# Substitutions in an antibody Fv directed at Porphyromonas TonB

The target was the energy transducer TonB from Porphyromonas.

Target sequence: MKKALFLGLGLCLLALPGLSPDAQGQQPSSHLQQEDQKIYEVVDTEPGFPGGMSAMMKYLAENIRYPEAAVKAGKQGRVMVSFVVEADGSISHAKVARGISADLNKEALRVVRAMPKWEPGRHQGKVVRTRYVLPVVYRLK

Starting Fv, with heavy chain (HC) and light chain (LC) each numbered sequentially: VH: EVQLQESGPSLVKPSQTLSLTCSVTGVDITNPTLNWIRKFPGNKFEYMGYIFISKVTFYNPSLKSRISFTRDTSKNQFYLKLNSVTTEDTATYYCAIERLFIWGAGTTVTVSS VL: DVVMTQSPVSLPVSLGDQASISCRSSQSLTNGFGSNYLHWFLQKPGQSPKLLIYKVSNRLSGVPDRFSGSGSGTDFTFKISRVEAEDLGVYFCFQDLQEPKTFGGGTKLEIK

Modelled complex:
């Protein structure tokens, strides 16, 4: 059974156009090497945190560290983190796409970079490098 | 095409360990999350848990002290062990991959003396 | 654990009728961004479960458009606009927002 092409985790394919770092370096030596370096924005099967959304919610609840200064300042909201899920499931190119404050942004990058490997995305039967955007939520009680 | 097949005993005595194998063809099990689910008589499903790369695992707390998952990527198989079974473990056991989109055919296990 | 309550338990229909199945969760299935992690499976007699609809309303490829899903938060509905014989079986809702993942008790769709 083949999954329909979709924006399954809602934010995998948010339009962070197009800063492809692999477009700037040395000329690739073959078309196949260029295809292997491609970062996909739209895929047949989206990458996923191992165990799905329920597992990711548990990871975030257990691993987010709300900065003390942000708590005292009453800062809250969503830090949007863009990253690449590599073909081996590792996380790379993590950056803040839309932030709240320096301390919340730094914490959001830390918790994303600490994630286990993900299930990689698939396109036309192949495991591919896929861009993902994750909102990391900071809520005061 | 991806296919999953459960195998193991159809009858297990109480207090014994249930061991099941899921054999996978058509995809390498290295990348997907590998799941076990069971269905009790009366159409009640229980999600038992999953295993992923580097022994990232989840076990349903209802089973945590009795259950373990392992895998052998060279055989493209993954395994369920459930210790100290009782008649309440009588169910049809399914393996599944790719976030529960691809299921095996299921194997029925009866726990009876 | 998130309790998933389906109604009815049994749904007798005539071919060509509309069918409607309710699923209610004990906790919200929204991840805080508007996405609801509620899915629908069908298990036909003698077969393994098959996913039909994920995240409330997204049909998988090959699933006929007579199947639809709606709802949010804690209340979800699955509908078949015109029941055909191949639609008979037991329908299950399933949540993947909170560990452990949980299924509803099932709704058996059967001919009157």
């Amino acid at each position: 059974m083949k999954k329909a092409l979709f924006l399954g985790l809602g934010l995998c394919l948010l339009a962070l156009p197009g800063l492809s770092p692999d477009a700037q370096g040395q000329q690739p030596s073959s078309h196949l090497q260029q295809e292997d370096q491609k970062i996909y924005e739209v895929v047949d099967t989206e990458p996923g945190f191992p165990g799905g959304m329920s597992a990711m919610m548990k990871y975030l609840a257990e691993n987010i560290r709300y900065p003390e200064a942000a708590v005292k300042a009453g800062k809250q909201g969503r830090v949007m983190v863009s990253f690449v899920v590599e073909a081996d499931g590792s996380i790379s190119h993590a950056k803040v796409a839309r932030g709240i404050s320096a301390d919340l942004n730094k914490e959001a990058l830390r918790v994303v970079r600490a994630m286990p490997k993900w299930e990689p995305g698939r396109h036309q039967g192949k495991v591919v490098r896929t861009r993902y955007v994750l909102p990391v939520v900071y809520r005061l009680k | 095409e991806v296919q999953l097949q459960e195998s193991g005993p159809s009858l297990v005595k109480p207090s014994q360990t249930l061991s099941l194998t899921c054999s996978v063809t058509g995809v390498d099990i290295t990348n997907p999350t590998l799941n076990w689910i069971r269905k009790f008589p009366g159409n009640k499903f229980e999600y038992m848990g999953y295993i992923f790369i580097s022994k990232v695992t989840f076990y349903n707390p209802s089973l945590k002290s009795r259950i373990s998952f392992t895998r052998d990527t060279s055989k493209n198989q993954f395994y369920l062990k459930l210790n100290s079974v009782t008649t309440e473990d009588t169910a049809t056991y399914y393996c599944a991959i790719e976030r529960l989109f691809i299921w095996g055919a299921g194997t029925t296990v009866t726990v009876s003396s | 654990d998130v309790v998933m309550t389906q109604s009815p338990v049994s749904l007798p229909v005539s071919l060509g009728d509309q069918a409607s199945i309710s699923c209610r969760s004990s906790q919200s299935l929204t991840n805080g961004f508007g996405s609801n992690y509620l899915h629908w499976f069908l298990q036909k007699p003698g077969q393994s479960p098959k996913l039909l609809i994920y995240k409330v309303s997204n049909r998988l490829s090959g699933v006929p458009d007579r199947f639809s899903g709606s709802g949010s938060g804690t209340d979800f509905t699955f509908k078949i606009s015109r029941v055909e014989a191949e639609d008979l079986g037991v329908y299950f809702c399933f949540q993947d927002l909170q560990e452990p993942k949980t299924f509803g008790g099932g709704t058996k769709l059967e001919i009157k």

All structures and binding effects were computed and would need confirmation by experiment.

## Variant 1: LC Asn31 to Ser, LC Gly32 to Phe

In CDR-L1, Asn31 grazed target Met53 and Met57, and the Gly32 backbone hydrogen-bonded to target Arg78. Predicted affinity went up, and this variant became the parent sequence. In a shifted pose, Ser31 made no stable contact, while Phe32 kept the hydrogen bond and packed against target Met57, Leu60, Leu134, Pro135 and Val137. The ring probably helped by covering this hydrophobic patch between helix and strand, although it was not tested alone.

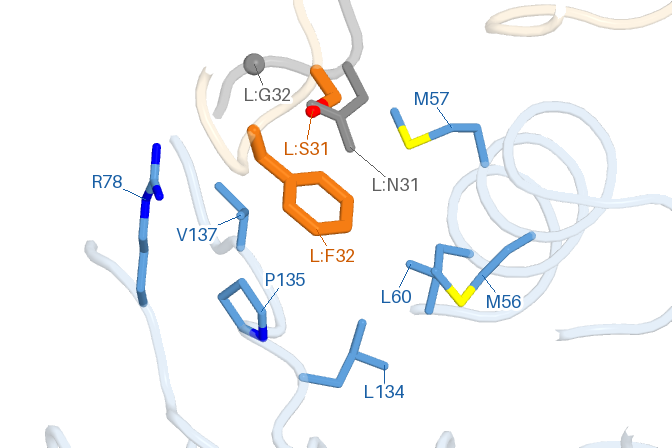
LC Gly32 to Phe and Asn31 to Ser near target Met57, Leu60, Arg78 and Pro135, with old side chains gray, new ones orange and target residues blue. Here and below, any dashes link polar atoms that lie close in one sampled model; the text follows the consensus of the predictions, so the two can differ.

## Variant 2: LC Phe32 to Asn, LC Tyr37 to Met

Phe32 covered the hydrophobic patch, and Tyr37 rested on target Met53. The model indicated a much worse binder, and the parent sequence was kept. Met37 still reached Met53, but Asn32 retained only Met57 and the Arg78 bond, and the pose shifted away from target Lys58. A small polar amide probably suited the patch poorly.

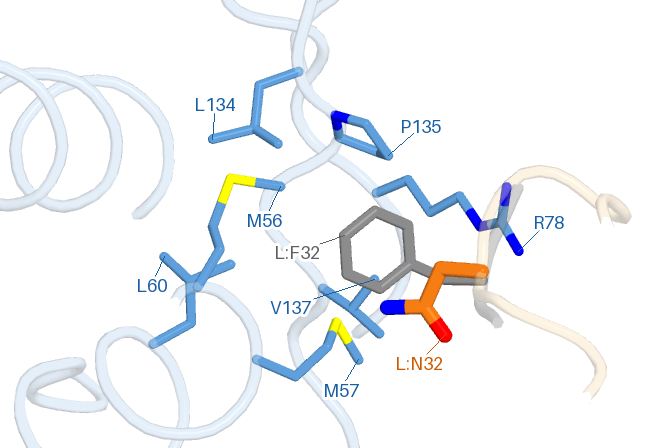
LC Phe32 to Asn beside target Met57, Leu60, Arg78 and Leu134.

## Variant 3: HC Thr57 to Leu, HC Arg99 to His, LC Glu99 to Leu

Thr57 had no stable contact. Arg99, in CDR-H3, bonded to the target Glu46 backbone and formed a salt bridge with Glu119. Glu99, in CDR-L3, hydrogen-bonded to target Ser54 and lay against Ser54, Ala55 and Lys58. Modelled binding rose, and all three substitutions were carried forward. Leu57 remained uninvolved, His99 packed on target Leu7, and Leu99 covered the same helix face as before. The shifted pose also brought LC Tyr54 onto target Phe6. Nonpolar packing may have outweighed the lost polar bonds.

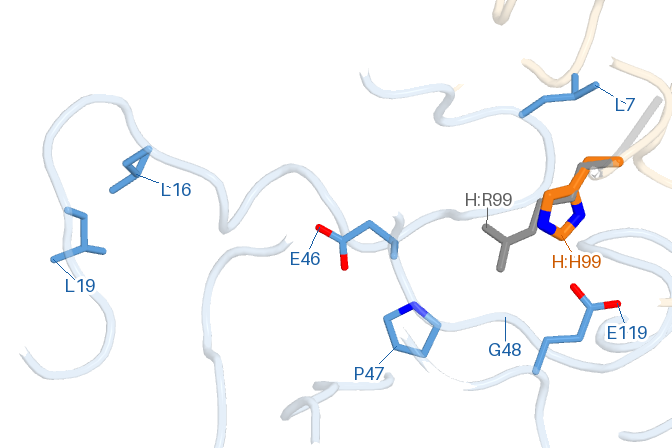
HC Arg99 to His with target Leu7, Glu46 and Glu119.

## Variant 4: LC Leu60 to Ser, LC Asp96 to Ser, LC Leu99 to Val

Leu60 made no stable contact, Asp96 hydrogen-bonded to target Ser54, and Leu99 lay along the same helix. The combination was predicted to be strongly unfavorable and was discarded. No reliable pose emerged. Shortening both CDR-L3 side chains may have loosened the hold on the helix.

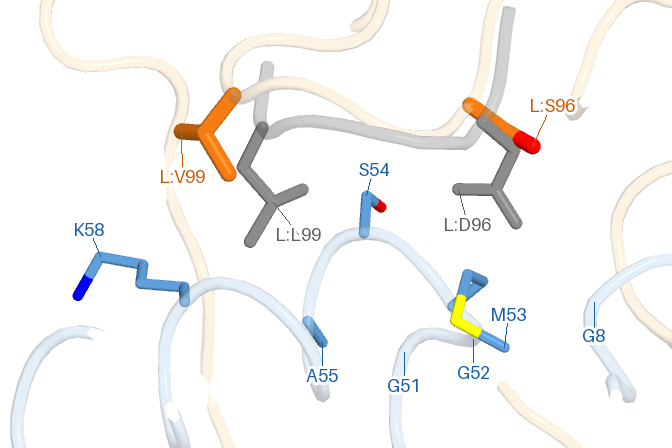
LC Asp96 to Ser and Leu99 to Val, overlaid on the parent pose, near target Ser54, Ala55 and Lys58.

## Variant 5: LC Phe32 to Glu, LC Tyr37 to Trp, LC Asp96 to Trp

Phe32 occupied the hydrophobic patch, Tyr37 contacted target Gly8, Leu9, Gly10 and Met53, and Asp96 bonded to target Ser54. Predicted affinity fell sharply, so the parent sequence stood. The complex could not be placed with confidence. Charge on a nonpolar surface and crowding by the tryptophans were both plausible causes.

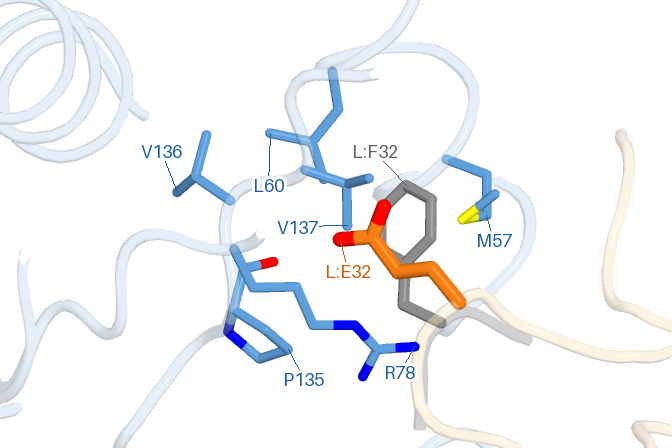
LC Phe32 to Glu, overlaid on the parent pose, near target Met57, Leu60 and Pro135.

## Variant 6: HC His99 to Ser, LC Leu99 to Glu

His99 packed on target Leu7, and Leu99 on target Ser54, Ala55 and Lys58. This variant was expected to bind far less well and was not retained. Glu99 kept the packing and added a salt bridge to Lys58, whereas Ser99 only brushed target Glu119. The salt bridge apparently could not offset the lost Leu7 contact, the cost of desolvating a carboxylate, or both.

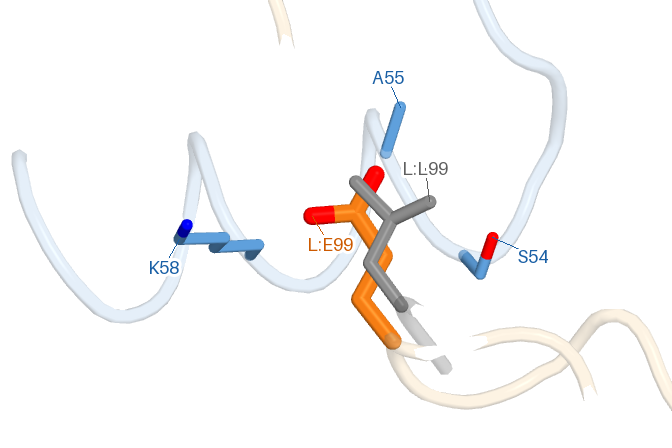
LC Leu99 to Glu against target Ser54, Ala55 and Lys58.

## Variant 7: LC Lys55 to Met

Lys55, in CDR-L2, lightly touched target Phe6 and Leu9. Binding dropped steeply in the model, and lysine was retained. Met55 made no stable contact, and the pose moved, separating LC Phe32 from target Leu60, LC Tyr37 from Gly8 and LC Tyr54 from Phe6. Lysine may have supported the pose indirectly, since its own contacts did not explain the loss.

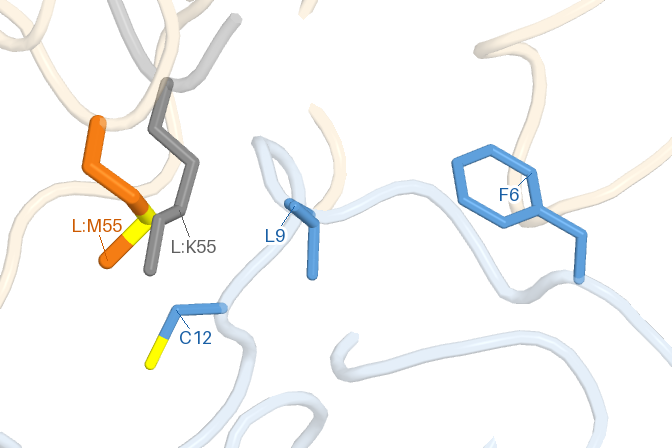
LC Lys55 to Met near target Phe6 and Leu9.

## Variant 8: HC Ser54 to Lys, LC Ser31 to Gly

Ser54, in CDR-H2, grazed target Pro116 and Lys117, while Ser31 had no stable contact. The pair was predicted to favor binding and entered the parent sequence. Neither new residue made a firm contact. In the shifted pose, however, LC Phe33 reached target Met80 and LC Leu97 reached Met57, while the Arg78 bond and some packing on Met53 and Gly8 were lost. Glycine may have allowed CDR-L1 to settle differently.

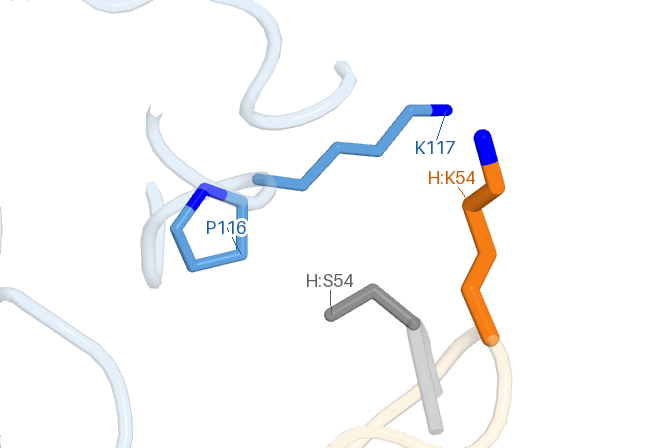
HC Ser54 to Lys beside target Pro116 and Lys117.

## Variant 9: LC Phe33 to Asn, LC Asp96 to Gly

Phe33 packed on target Met80 and Pro135. Asp96 hydrogen-bonded to target Ser54 and to the Met53 and Ser54 backbone. Computed affinity was far lower, and the variant was set aside. No dependable pose was found. A carboxylate suits the exposed backbone amides at the start of a helix, so its removal was a likely contributor.

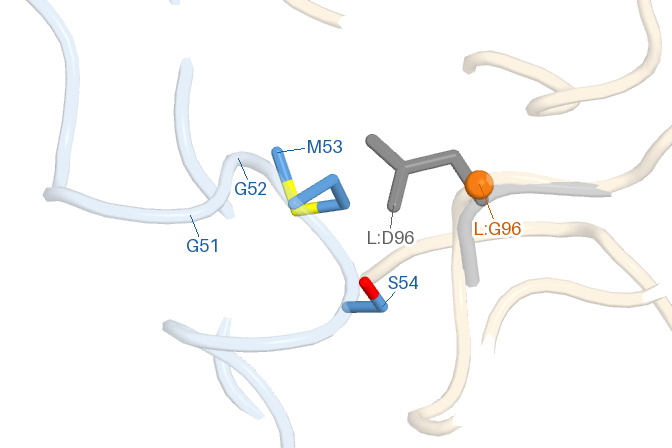
LC Asp96 to Gly, overlaid on the parent pose, near target Met53 and Ser54.

## Variant 10: HC Tyr50 to Trp, HC Phe52 to Val, LC Phe33 to Leu

Tyr50 packed on target Pro50, Gly51 and Ala55, Phe52 on Pro50 and Lys117 through Glu119, and Phe33 on Met80 and Pro135. The prediction was a much poorer binder, leaving the parent sequence unchanged. The binding mode was unresolved. Reshaping both CDR-H2 rings may have spoiled the fit around Pro50.

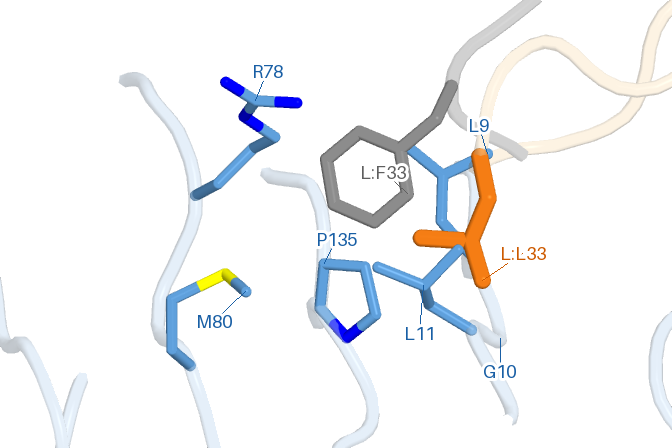
LC Phe33 to Leu, overlaid on the parent pose, near target Met80 and Pro135.

## Variant 11: HC Pro32 to Lys

Pro32, in CDR-H1, made marginal contact with target Glu119. Modelled binding improved, and the substitution was adopted. Lys32 also only skimmed Glu119, while LC His39 gained packing on target Phe6. A freer backbone or a positive charge near the glutamate may have helped, but the contacts gave no clear explanation.

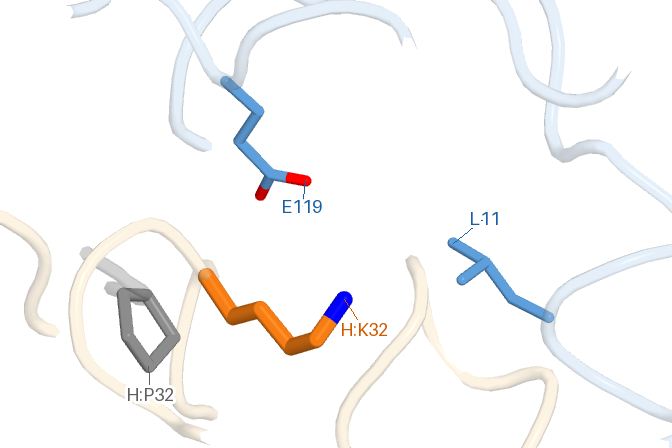
HC Pro32 to Lys near target Leu11 and Glu119.

## Variant 12: LC Gly31 to Ser, LC Phe33 to Asn

Gly31 had no stable contact, and Phe33 lay on target Met80 and Pro135. The pair was predicted to be neutral and was not adopted. Both new residues merely grazed target Met53, but the pose shifted and LC Phe32 regained its Arg78 bond, possibly compensating for the missing ring. This tolerance pointed to LC Asp96 as the larger loss in variant 9.

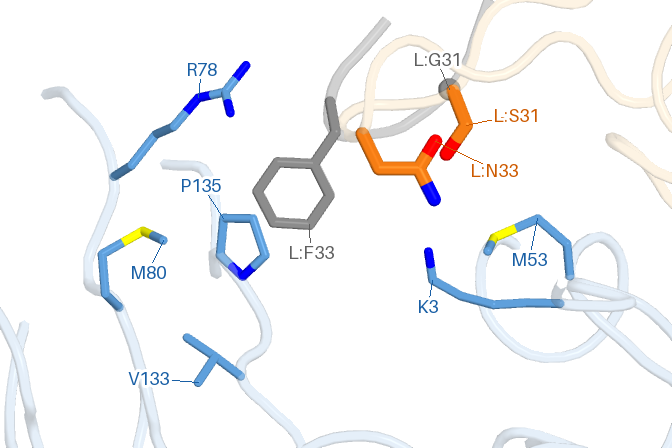
LC Phe33 to Asn and Gly31 to Ser with target Met53, Arg78, Met80 and Pro135.

## Variant 13: LC Phe32 to Tyr, LC Phe33 to Tyr

Phe32 contacted target Met53, Met57, Leu134 and Pro135, and Phe33 contacted Met80 and Pro135. Predicted affinity went down substantially, and both phenylalanines stayed. The tyrosines still packed on the patch, and Tyr33 bonded to the target Val133 backbone. The pose moved, however, separating HC Ile53 from target Lys117, LC His39 from Phe6 and LC Leu97 from Met57. Accommodating the hydroxyls probably cost contacts elsewhere.

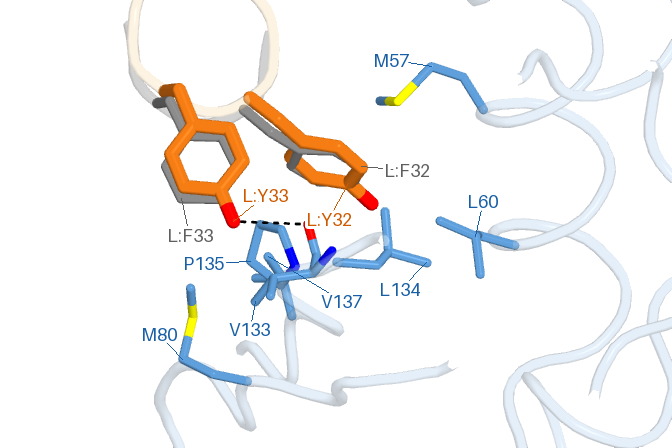
LC Phe32 to Tyr and Phe33 to Tyr against target Met57, Met80, Val133 and Pro135.

## Variant 14: HC Glu98 to Gln, LC Gly31 to Ser, LC Phe33 to Asn

Glu98, in CDR-H3, brushed target Leu7, Gly31 had no stable contact, and Phe33 covered target Met80 and Pro135. The model suggested a worse binder, which was not carried forward. CDR-L1 behaved much as in variant 12, but Gln98 made no stable contact and LC His39 left target Phe6. As the only difference from that variant, Gln98 appeared detrimental in this background.

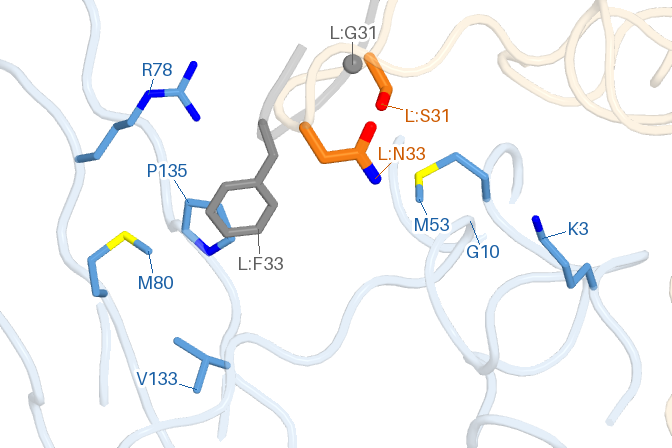
LC Phe33 to Asn and Gly31 to Ser near target Gly10, Met53, Met80 and Pro135.

## Variant 15: HC Phe58 to Tyr, HC Glu98 to Gln

Phe58, in CDR-H2, packed on target Lys58, and Glu98 lightly touched target Leu7. Modelled binding held about steady, and the parent sequence was kept. Tyr58 preserved the packing, Gln98 grazed target Leu19, and LC His39 again lost Phe6 as the pose shifted. Any cost of Gln98 thus seemed to depend on the accompanying substitutions.

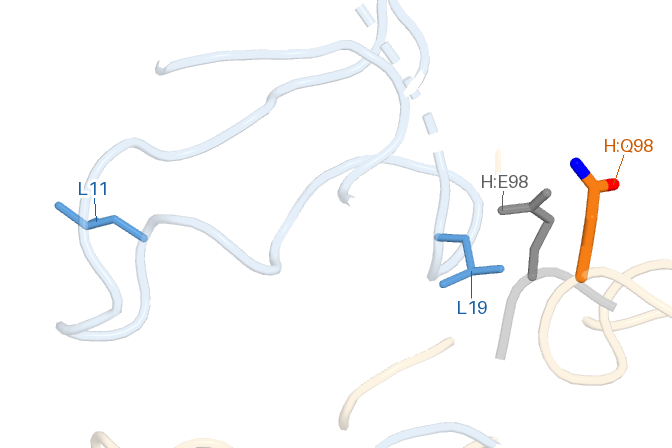
HC Glu98 to Gln near target Leu11 and Leu19.

## Variant 16: HC Tyr50 to Leu

Tyr50 hydrogen-bonded to the target Pro50 backbone and packed on Pro50, Gly51 and Ala55. The substitution was predicted to be highly unfavorable and was rejected. No credible pose remained. Leucine lacked both the flat ring and the hydroxyl, and the result with tryptophan in variant 10 was consistent with a specific need for tyrosine.

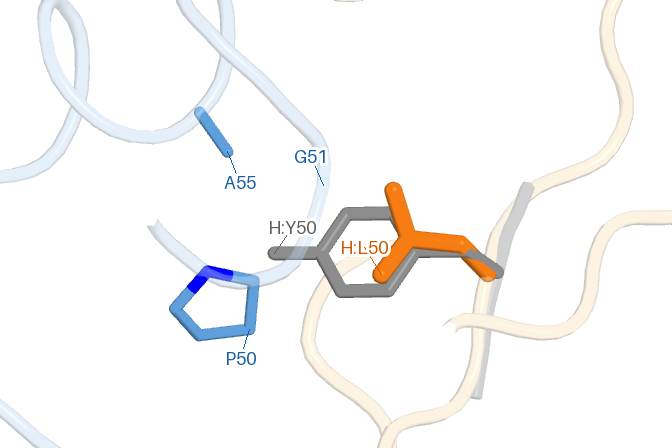
HC Tyr50 to Leu, overlaid on the parent pose, near target Pro50, Gly51 and Ala55.

## Final design and interface preferences

Variant 11 was best overall, with a confidently modelled interface and far better predicted binding than the starting Fv. It carried HC Lys32, Lys54, Leu57 and His99, and LC Gly31, Phe32 and Leu99.

Final sequence: VH: EVQLQESGPSLVKPSQTLSLTCSVTGVDITNKTLNWIRKFPGNKFEYMGYIFIKKVLFYNPSLKSRISFTRDTSKNQFYLKLNSVTTEDTATYYCAIEHLFIWGAGTTVTVSS VL: DVVMTQSPVSLPVSLGDQASISCRSSQSLTGFFGSNYLHWFLQKPGQSPKLLIYKVSNRLSGVPDRFSGSGSGTDFTFKISRVEAEDLGVYFCFQDLQLPKTFGGGTKLEIK

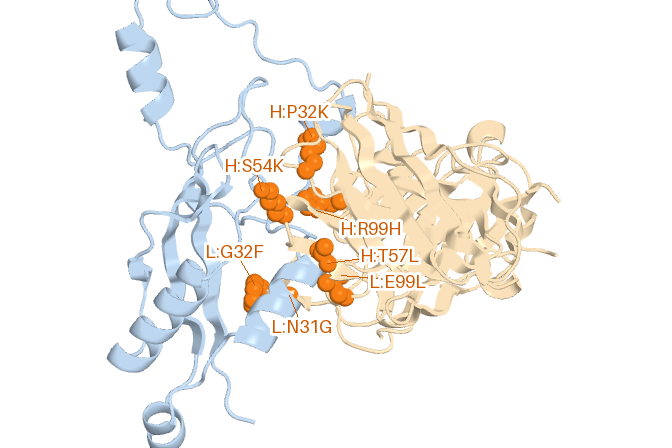
The final complex, with the target pale blue, the binder pale orange and side chains that differ from the start as orange spheres.

The predictions favored a nonpolar ring at LC 32 over target Met53, Met57, Leu134 and Pro135. At the target helix, they favored LC Asp96 for hydrogen bonds to Met53 and Ser54, and a nonpolar LC Leu99 alongside. Aromatic HC Tyr50 and Phe52 flanked target Pro50, while HC Thr33 and His99 hydrogen-bonded to Glu119, with His99 also packing on Leu7. LC Lys55 and HC Lys32 were each preferred in single substitutions, for less evident reasons.

The predictions argued against replacing HC Tyr50, LC Lys55 or LC Asp96, and against polar or charged side chains at LC 32, although the last two positions were changed only in combinations. LC 33 and HC 58 were more tolerant. An added hydrogen bond or salt bridge did not improve predicted binding when packing was lost elsewhere.